Mutating a nanobody against a 2'-5' RNA ligase family protein

The target is a 2'-5' RNA ligase family protein from Pseudonocardiales, possibly a single domain of it: MAEAVDARLASAAAEQVRRLRADLASVGLPVPESEPSVRFALANAIPKAVREQLTEDLRLLVLPEVWLATLGSALTSEPALVLAAVPDAELLAAHNRVHDALAGRVRGAAARHLPGQWVPHCPLSRELTRTQLGRAMSALGVVKPLRAKVTAVGITDTRTGTFTPLRGP

The starting binder is a 118-residue nanobody (VHH): QVKLEESGGGLVQAGGSLRLSCAASGSISRILVIGWFRQAPGKEREFVADIDWSGSSTYYADSVKGRFTIYRDNYKNTVYLQMNSLKPEDTAVYYCNAYVRGESRNYWGQGTQVTVSS

Structure prediction before any mutation:
């Protein structure tokens, strides 16, 4: 099973994401059950000592805003509709801080979340077939860019969806 | 800057062995972790193995555990991937990768092709 470092969006942005997900669900498309977030890292496990180091590293970090400005989809092994974020300097710095704590200390780090490989995003759907992806794009009307504050960073157990905050408001 | 040069790829029959090498140069004292990823056609680049630059802590993907061994030679600034009991599904371009603390990107080699025939 896998554990992730996730950044949760502030309630105003999270509500907008949930509304978009509800639009997709209303036409029968699969949507995530998890709270709206941006995934910074994914690994097979994140040990307690690493979580403690992350907690210390995150304490003084200025949490970035996330500019969700692109509607898109990953076209690889997990095609899902997402809001992709602009990878600005503050977002990338926060991402680097997380990966400095993880490197060499976690097992099975996913390549697509490493610095230089990361496309930051907030999922709108679960995996879609190509036909479903077309339907999803048609089901969403005008989707405006969304500027989201990050209010919490924590560990998500991807099997259960359980979120354990390391840094909150 | 860190520069990574891979070598040792090639064509091998299933059950065979290869050893990949990655020579690191430049600002190598800043490397935190160095290792290998691989990418098969049409698939995402996936983690294979890594090793702590300043220590001997290693980690392996489940798909290669027990068959592959990563190790380094501090005198040559070179990391090796010994690949045994190779399978056709190990066919991929293998990339050396180094993580440097606080940078917005990893360093990657150009890749070396490994082809395992049945």
């Amino acid at each position: 099973m896998a554990e992730a470092v996730d950044a949760r969006l502030a309630s105003a942005a999270a509500e907008q994401v949930r509304r978009l997900r509800a639009d997709l669900a209303s036409v029968g498309l699969p949507v995530p059950e998890s709270e709206p977030s941006v995934r910074f890292a994914l690994a097979n496990a994140i040990p307690k000592a690493v979580r403690e180091q992350l907690t210390e590293d995150l304490r003084l970090l200025v949490l970035p805003e996330v500019w969700l400005a692109t509607l898109g989809s990953a076209l690889t092994s997990e095609p899902a509709l997402v809001l992709a974020a602009v990878p600005d300097a503050e977002l990338l710095a926060a991402h680097n801080r997380v990966h400095d704590a993880l490197a060499g200390r976690v097992r099975g780090a996913a390549a697509r979340h490493l610095p230089g490989q990361w496309v930051p995003h907030c999922p709108l759907s679960r995996e879609l077939t190509r036909t479903q992806l077309g339907r999803a794009m048609s089901a969403l009307g005008v989707v405006k860019p969304l500027r989201a504050k990050v209010t919490a960073v924590g560990i998500t157990d991807t099997r259960t969806g359980t979120f354990t905050p390391l840094r909150g408001p | 800057q860190v520069k990574l040069e891979e070598s040792g790829g090639g064509l091998v029959q299933a059950g065979g062995s290869l050893r990949l090498s990655c020579a690191a140069s430049g600002s190598i004292s800043r490397i935190l972790v160095i290792g290998w990823f691989r990418q098969a056609p049409g698939k995402e680049r996936e983690f294979v193995a890594d090793i702590d630059w300043s220590g001997s802590s290693t980690y392996y993907a489940d798909s290669v555990k027990g068959r592959f061994t990563i190790y380094r030679d501090n005198y040559k600034n070179t990391v090796y991937l010994q690949m045994n009991s190779l399978k056709p599904e190990d066919t991929a371009v293998y990339y050396c990768n180094a993580y440097v603390r606080g940078e917005s990107r990893n360093y990657w080699g150009q890749g070396t092709q490994v082809t395992v025939s049945s």

The target site combines helical residues (N96, H99, D100, L102, A111, R112) with loop residues (N44, T76, S77, A103, G104, V106 to A109, L114, P115, Q117). Numbering is sequential along each chain, with no antibody scheme applied. Nothing here is measured: every structure and outcome is a prediction. All mutations are in the binder, and each mutant is built on and compared with the running best. That is initially the starting design, which has no reliable docking position.

Mutant 1. L32->H in CDR1 comes with R105->L in CDR3, and neither old residue has an assignable contact. For binding to the target, the pair is predicted to be detrimental. The mutant doesn't dock convincingly either, so there are no contacts to explain the drop.

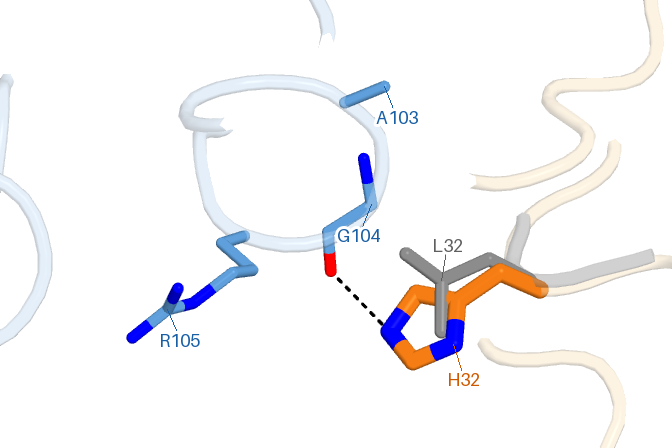
L32->H near target A103, G104 and R105, with the old binder laid onto the new pose; close-ups show the old side chain in gray, the new in orange and target residues in blue. These views use one predicted model apiece and draw its polar contacts as dashes; the description keeps to bonds found in a majority of the models.

Mutant 2. Y99->G removes an aromatic side chain from CDR3, again with no known partner. Against the target, this makes for a worse predicted binder, and it is dropped. The pose remains unresolved. Glycine may loosen the loop, but that is a guess.

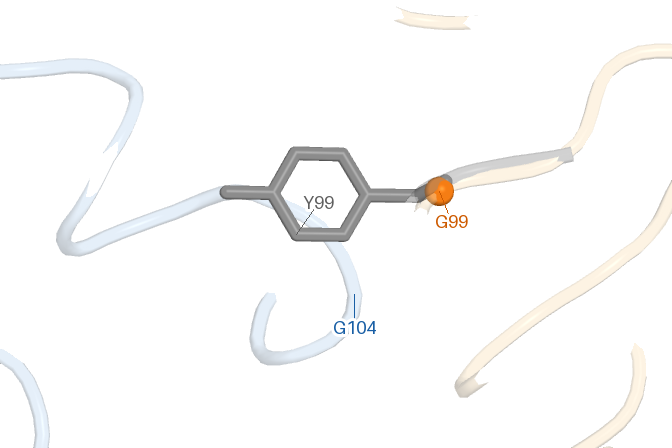
Y99->G near target G104, with the old binder laid onto the new pose.

Mutant 3. V33->I in CDR1 and S56->G in CDR2 alter two more residues without defined contacts. Predicted binding moves sharply upward, and this becomes the running best. A credible pose appears, with I33 resting on target G104 and G56 making no lasting contact. Isoleucine's extra carbon may help it reach the backbone that a glycine leaves exposed, while G56 may ease the CDR2 turn. The credit can't be divided.

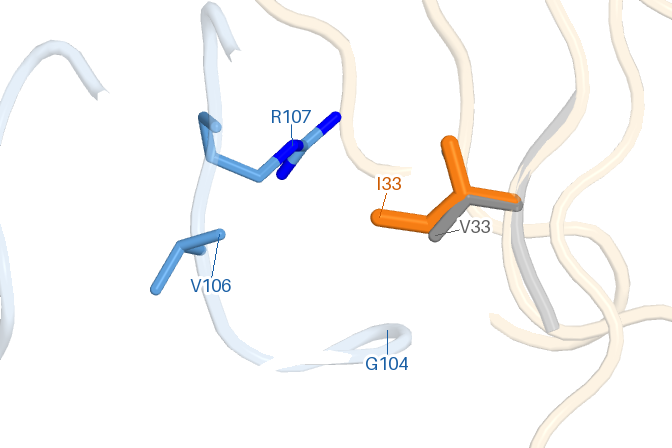
V33->I with target G104, V106 and R107, the old binder laid onto the new pose.

Mutant 4. I33->V restores valine at the residue lying on target G104, and N106->L replaces a CDR3 residue lying on target L114. The modelled association is strongly disfavored relative to the running best, which stays. The mutant no longer docks reliably. Leucine beside leucine sounds reasonable, but either that mutation or the shorter side chain at 33 could be responsible.

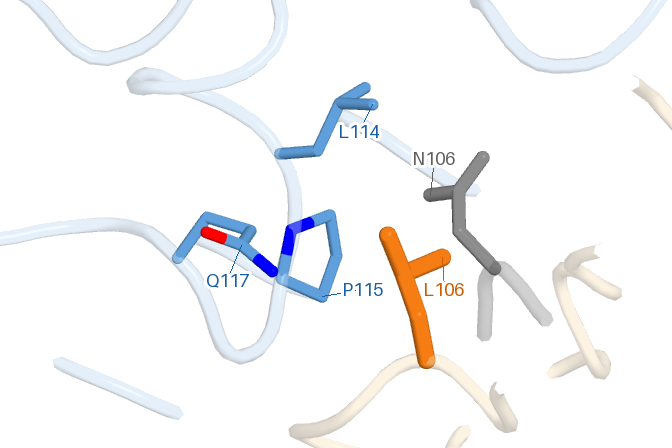
N106->L with target L114, P115 and Q117.

Mutant 5. Y99->E puts an acid in place of the tyrosine that sits against target A103. After this mutation, the predicted affinity is much higher, and E99 is carried forward. It keeps the A103 contact and adds a hydrogen bond to the backbone of target G104. Elsewhere, binder S57 gains a hydrogen bond to target R107 as binder D52 loses its salt bridge there. Binder R105 now pairs with target D100 and touches P115. A carboxylate is a good acceptor for an exposed backbone NH, which plausibly helps anchor the loop.

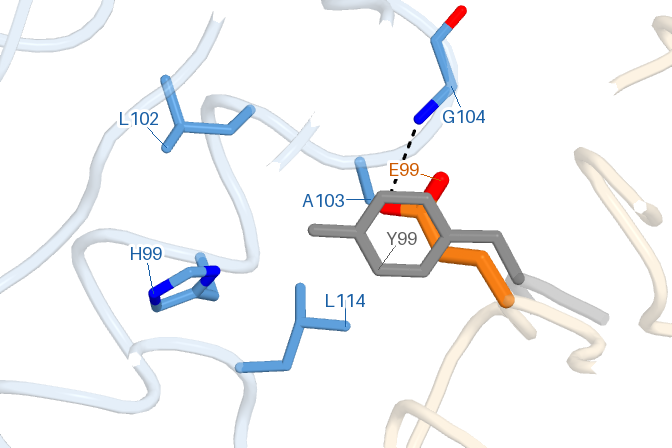
Y99->E with target H99, L102, A103, G104 and L114.

Mutant 6. Y59->A cuts back a CDR2 tyrosine that covers target N44, R107 and G108 and hydrogen-bonds to N44. E99->Q neutralizes the acid at target A103 and G104. The combination is predicted to be highly detrimental and is discarded. A59 reaches only R107, while Q99 keeps the G104 backbone bond. Binder S104 picks up target N96 and H99, but binder R105 leaves D100 and P115. Losing the ring's broad surface is a likely cost, though the lost charge could matter too.

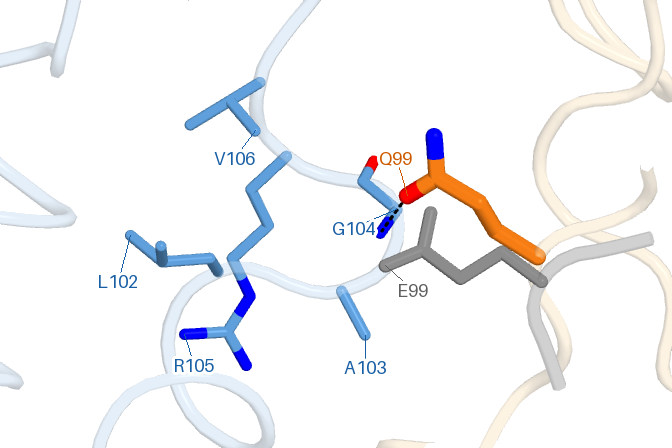
E99->Q with target L102, A103, G104, R105 and V106.

Mutant 7. Y59->R replaces that same ring over target N44, R107 and G108, and N106->D puts an acid next to target L114. Together they make for a far worse predicted binder, so neither is kept. No dependable pose survives. Arginine could be repelled by target R107, and aspartate could be costly to bury against leucine.

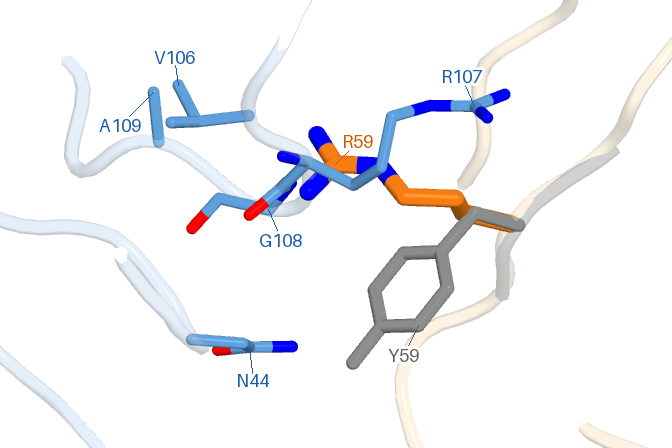
Y59->R with target N44, V106, R107, G108 and A109, the mutant laid onto the earlier design's pose.

Mutant 8. L32->I swaps isomers at a CDR1 residue touching target A103 and G104. Predicted binding goes steeply downward, and leucine stays. I32 touches only G104. Binder S57 loses a hydrogen bond to target R107 and binder R105 its salt bridge to D100, although binder D52 regains R107 and binder S104 finds N96. Branching closer to the backbone may seat CDR1 differently, but the contacts don't clearly account for so large a drop.

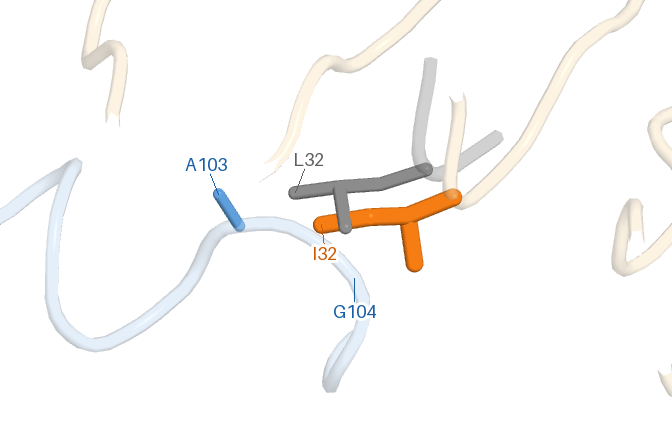
L32->I with target A103 and G104.

Mutant 9. D52->E lengthens a CDR2 acid that only grazes target R107. The computed association is about on par with the running best, and D52 is retained. E52 forms a salt bridge with R107, and binder S104 engages target N96 and D100, while binder R105 lets go of D100 and P115. These changes may cancel, or another acid may add little when binder D50 already pairs with R107.

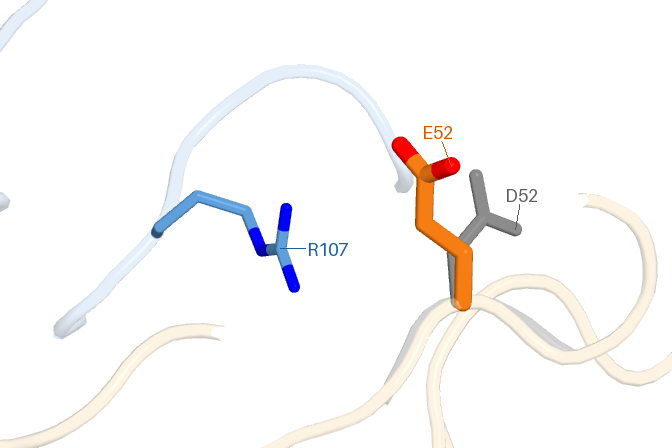
D52->E with target R107.

Mutant 10. L32->I, at target A103 and G104, is paired with S57->N, at a CDR2 serine that hydrogen-bonds to target R107 through both backbone and side chain. Afterwards, the predicted affinity is much lower, and the pair is rejected. N57 hardly reaches R107, and new contacts to it from binder I33 and D52 don't compensate. Asparagine may fit poorly, but L32->I alone already produces a large drop. Here I32 keeps both A103 and G104, so lost A103 contact is not a general explanation for isoleucine's showing.

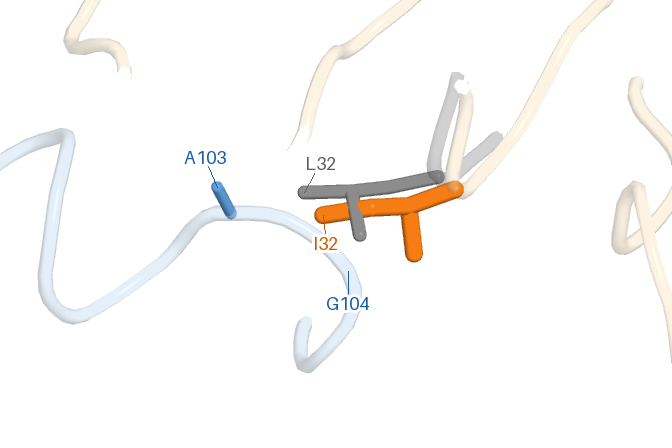
L32->I alongside target A103 and G104.

Mutant 11. S57->R replaces the serine bonded to target R107, and E99->R reverses the charge at target A103 and G104. For binding, this is predicted to be severely detrimental, and the running best stands. The docking becomes uncertain. R57 would bring like charges together, and an arginine side chain at 99 cannot accept a backbone hydrogen bond, so either could be the cause.

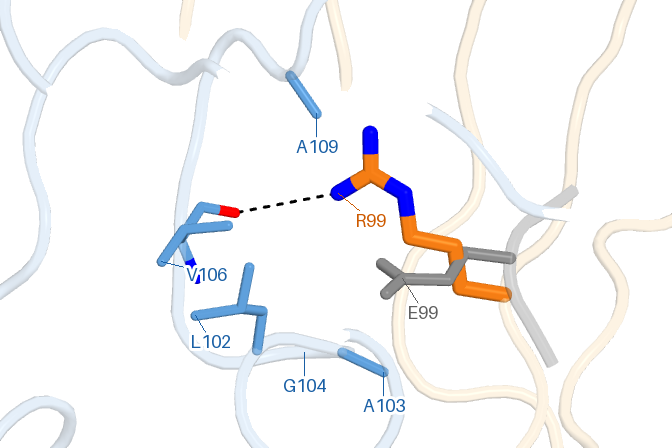
E99->R with target L102, A103, G104, V106 and A109.

Mutant 12. S57->H changes only the serine that hydrogen-bonds to target R107. It makes for a much poorer predicted binder, with no trustworthy pose, and is dropped. This isolates position 57. Every replacement tried is larger than serine, so the likely reading is that a small hydroxyl side chain fits best against R107.

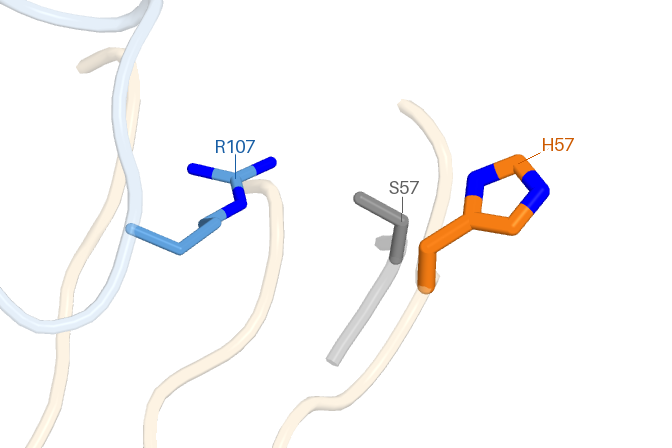
S57->H with target R107.

Mutant 13. T58->W puts a large ring on a CDR2 residue that just brushes target R107. The predicted direction is sharply downward, so threonine stays. The model can no longer place the binder with confidence. The slight original contact doesn't explain this, though tryptophan might disturb its binder neighbors S57 and Y59.

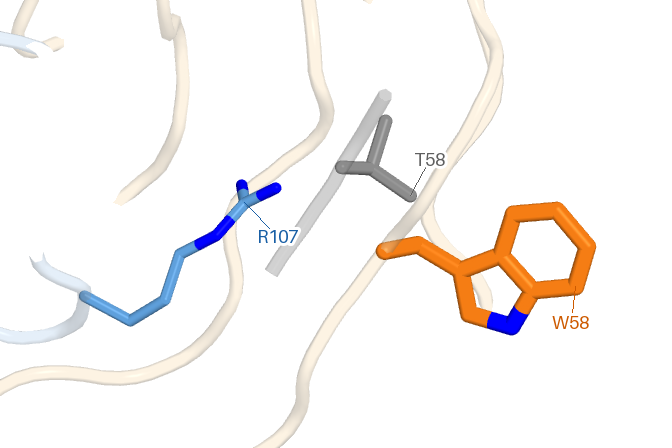
T58->W with target R107.

Mutant 14. D50->E extends the CDR2 acid that forms a salt bridge with target R107, and S57->N replaces the serine bonded to the same arginine. The predicted association is heavily disfavored, and both are discarded. A reliable pose is lost. Since S57->N still docks in mutant 10, the longer acid may contribute, but it is never tested alone.

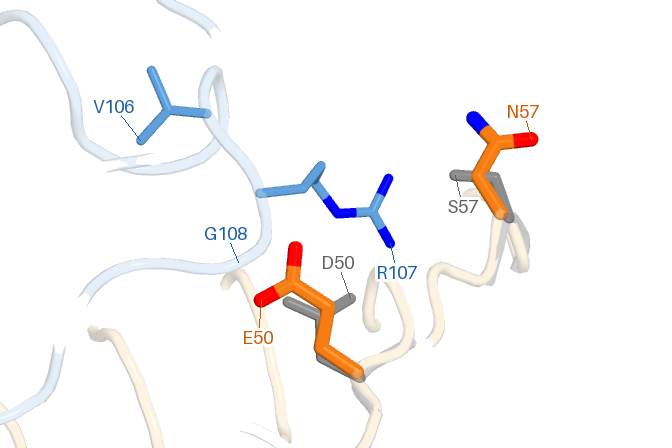
D50->E and S57->N with target V106, R107 and G108, the mutant laid onto the earlier design's pose.

Mutant 15. I33->V shortens the side chain on target G104, and E99->H replaces the acid that touches A103 and bonds to the G104 backbone. The modelled affinity is lower, and the running best is unchanged. The binder shifts. V33 touches target A103 and G104, while binder H99 lies against target H99, A103 and P115 and hydrogen-bonds to D100 instead of G104. In the framework, binder G42 loses its bonds to target S77 and binder E44 takes up that residue. Valine at 33 thus permits docking, but the new arrangement seems a poorer fit.

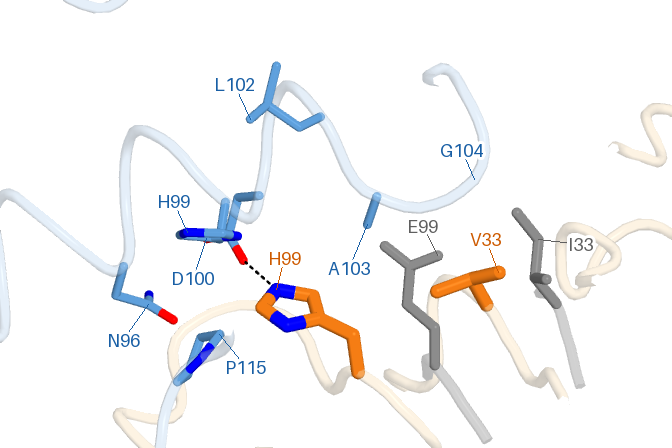
E99->H and I33->V with target N96, H99, D100, L102, A103, G104 and P115.

Mutant 16. Y59->F removes the hydroxyl from the tyrosine that bonds to target N44 and covers N44, R107 and G108. N106->R lengthens the residue on target L114. The pair is predicted to be beneficial and becomes the running best. F59 keeps the packing without the hydrogen bond, and R106 still lies on L114, perhaps through its aliphatic stem. Binder S104 gains target N96 and H99, while binder L32 and E99 leave A103 and binder R105 loses D100. The hydroxyl looks dispensable, though neither mutation can claim the gain alone.

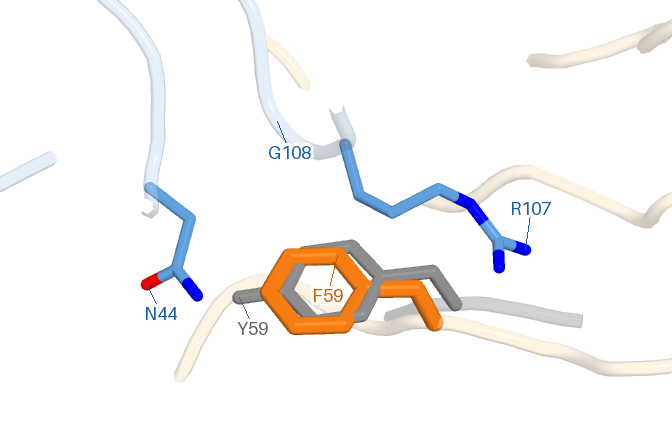
Y59->F with target N44, R107 and G108.

The best design overall is mutant 16, carrying V33->I, S56->G, Y59->F, Y99->E and N106->R. It has a confidently modelled interface and is predicted to bind far better than the start: QVKLEESGGGLVQAGGSLRLSCAASGSISRILIIGWFRQAPGKEREFVADIDWSGGSTFYADSVKGRFTIYRDNYKNTVYLQMNSLKPEDTAVYYCNAEVRGESRRYWGQGTQVTVSS

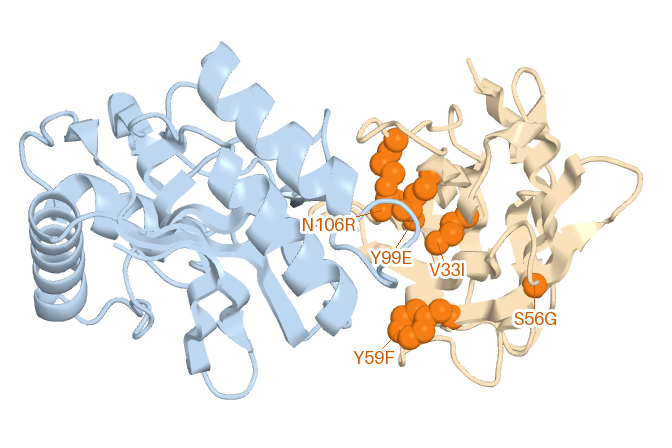
The whole final complex, with the target pale blue, the binder pale orange and side chains that differ from the start as orange spheres.

The predictions favor a binder that grips the target loop from G104 to G108. At target R107, that means aspartate at binder 50, a small serine at 57 and an aromatic ring at 59 that also covers N44 and G108. At target G104, they favor leucine at 32, glutamate at 99 to bond with the backbone, and isoleucine at 33, which is supported only in combination, along with glycine at 56.

Around that core, binder S104 meets target N96, H99 and D100, and binder R106 and W108 rest on L114. The framework contributes too, though it is never mutated: binder F37 and R45 lie on target A111, F47 lies on G108, E44 pairs with R112, and G42 bonds to S77.

The predictions argue against isoleucine at 32 and extra bulk at 57 or 58. With less certainty, they also disfavor losing the ring at 59 or adding positive charge near target R107. An extra salt bridge from position 52 brings no predicted gain.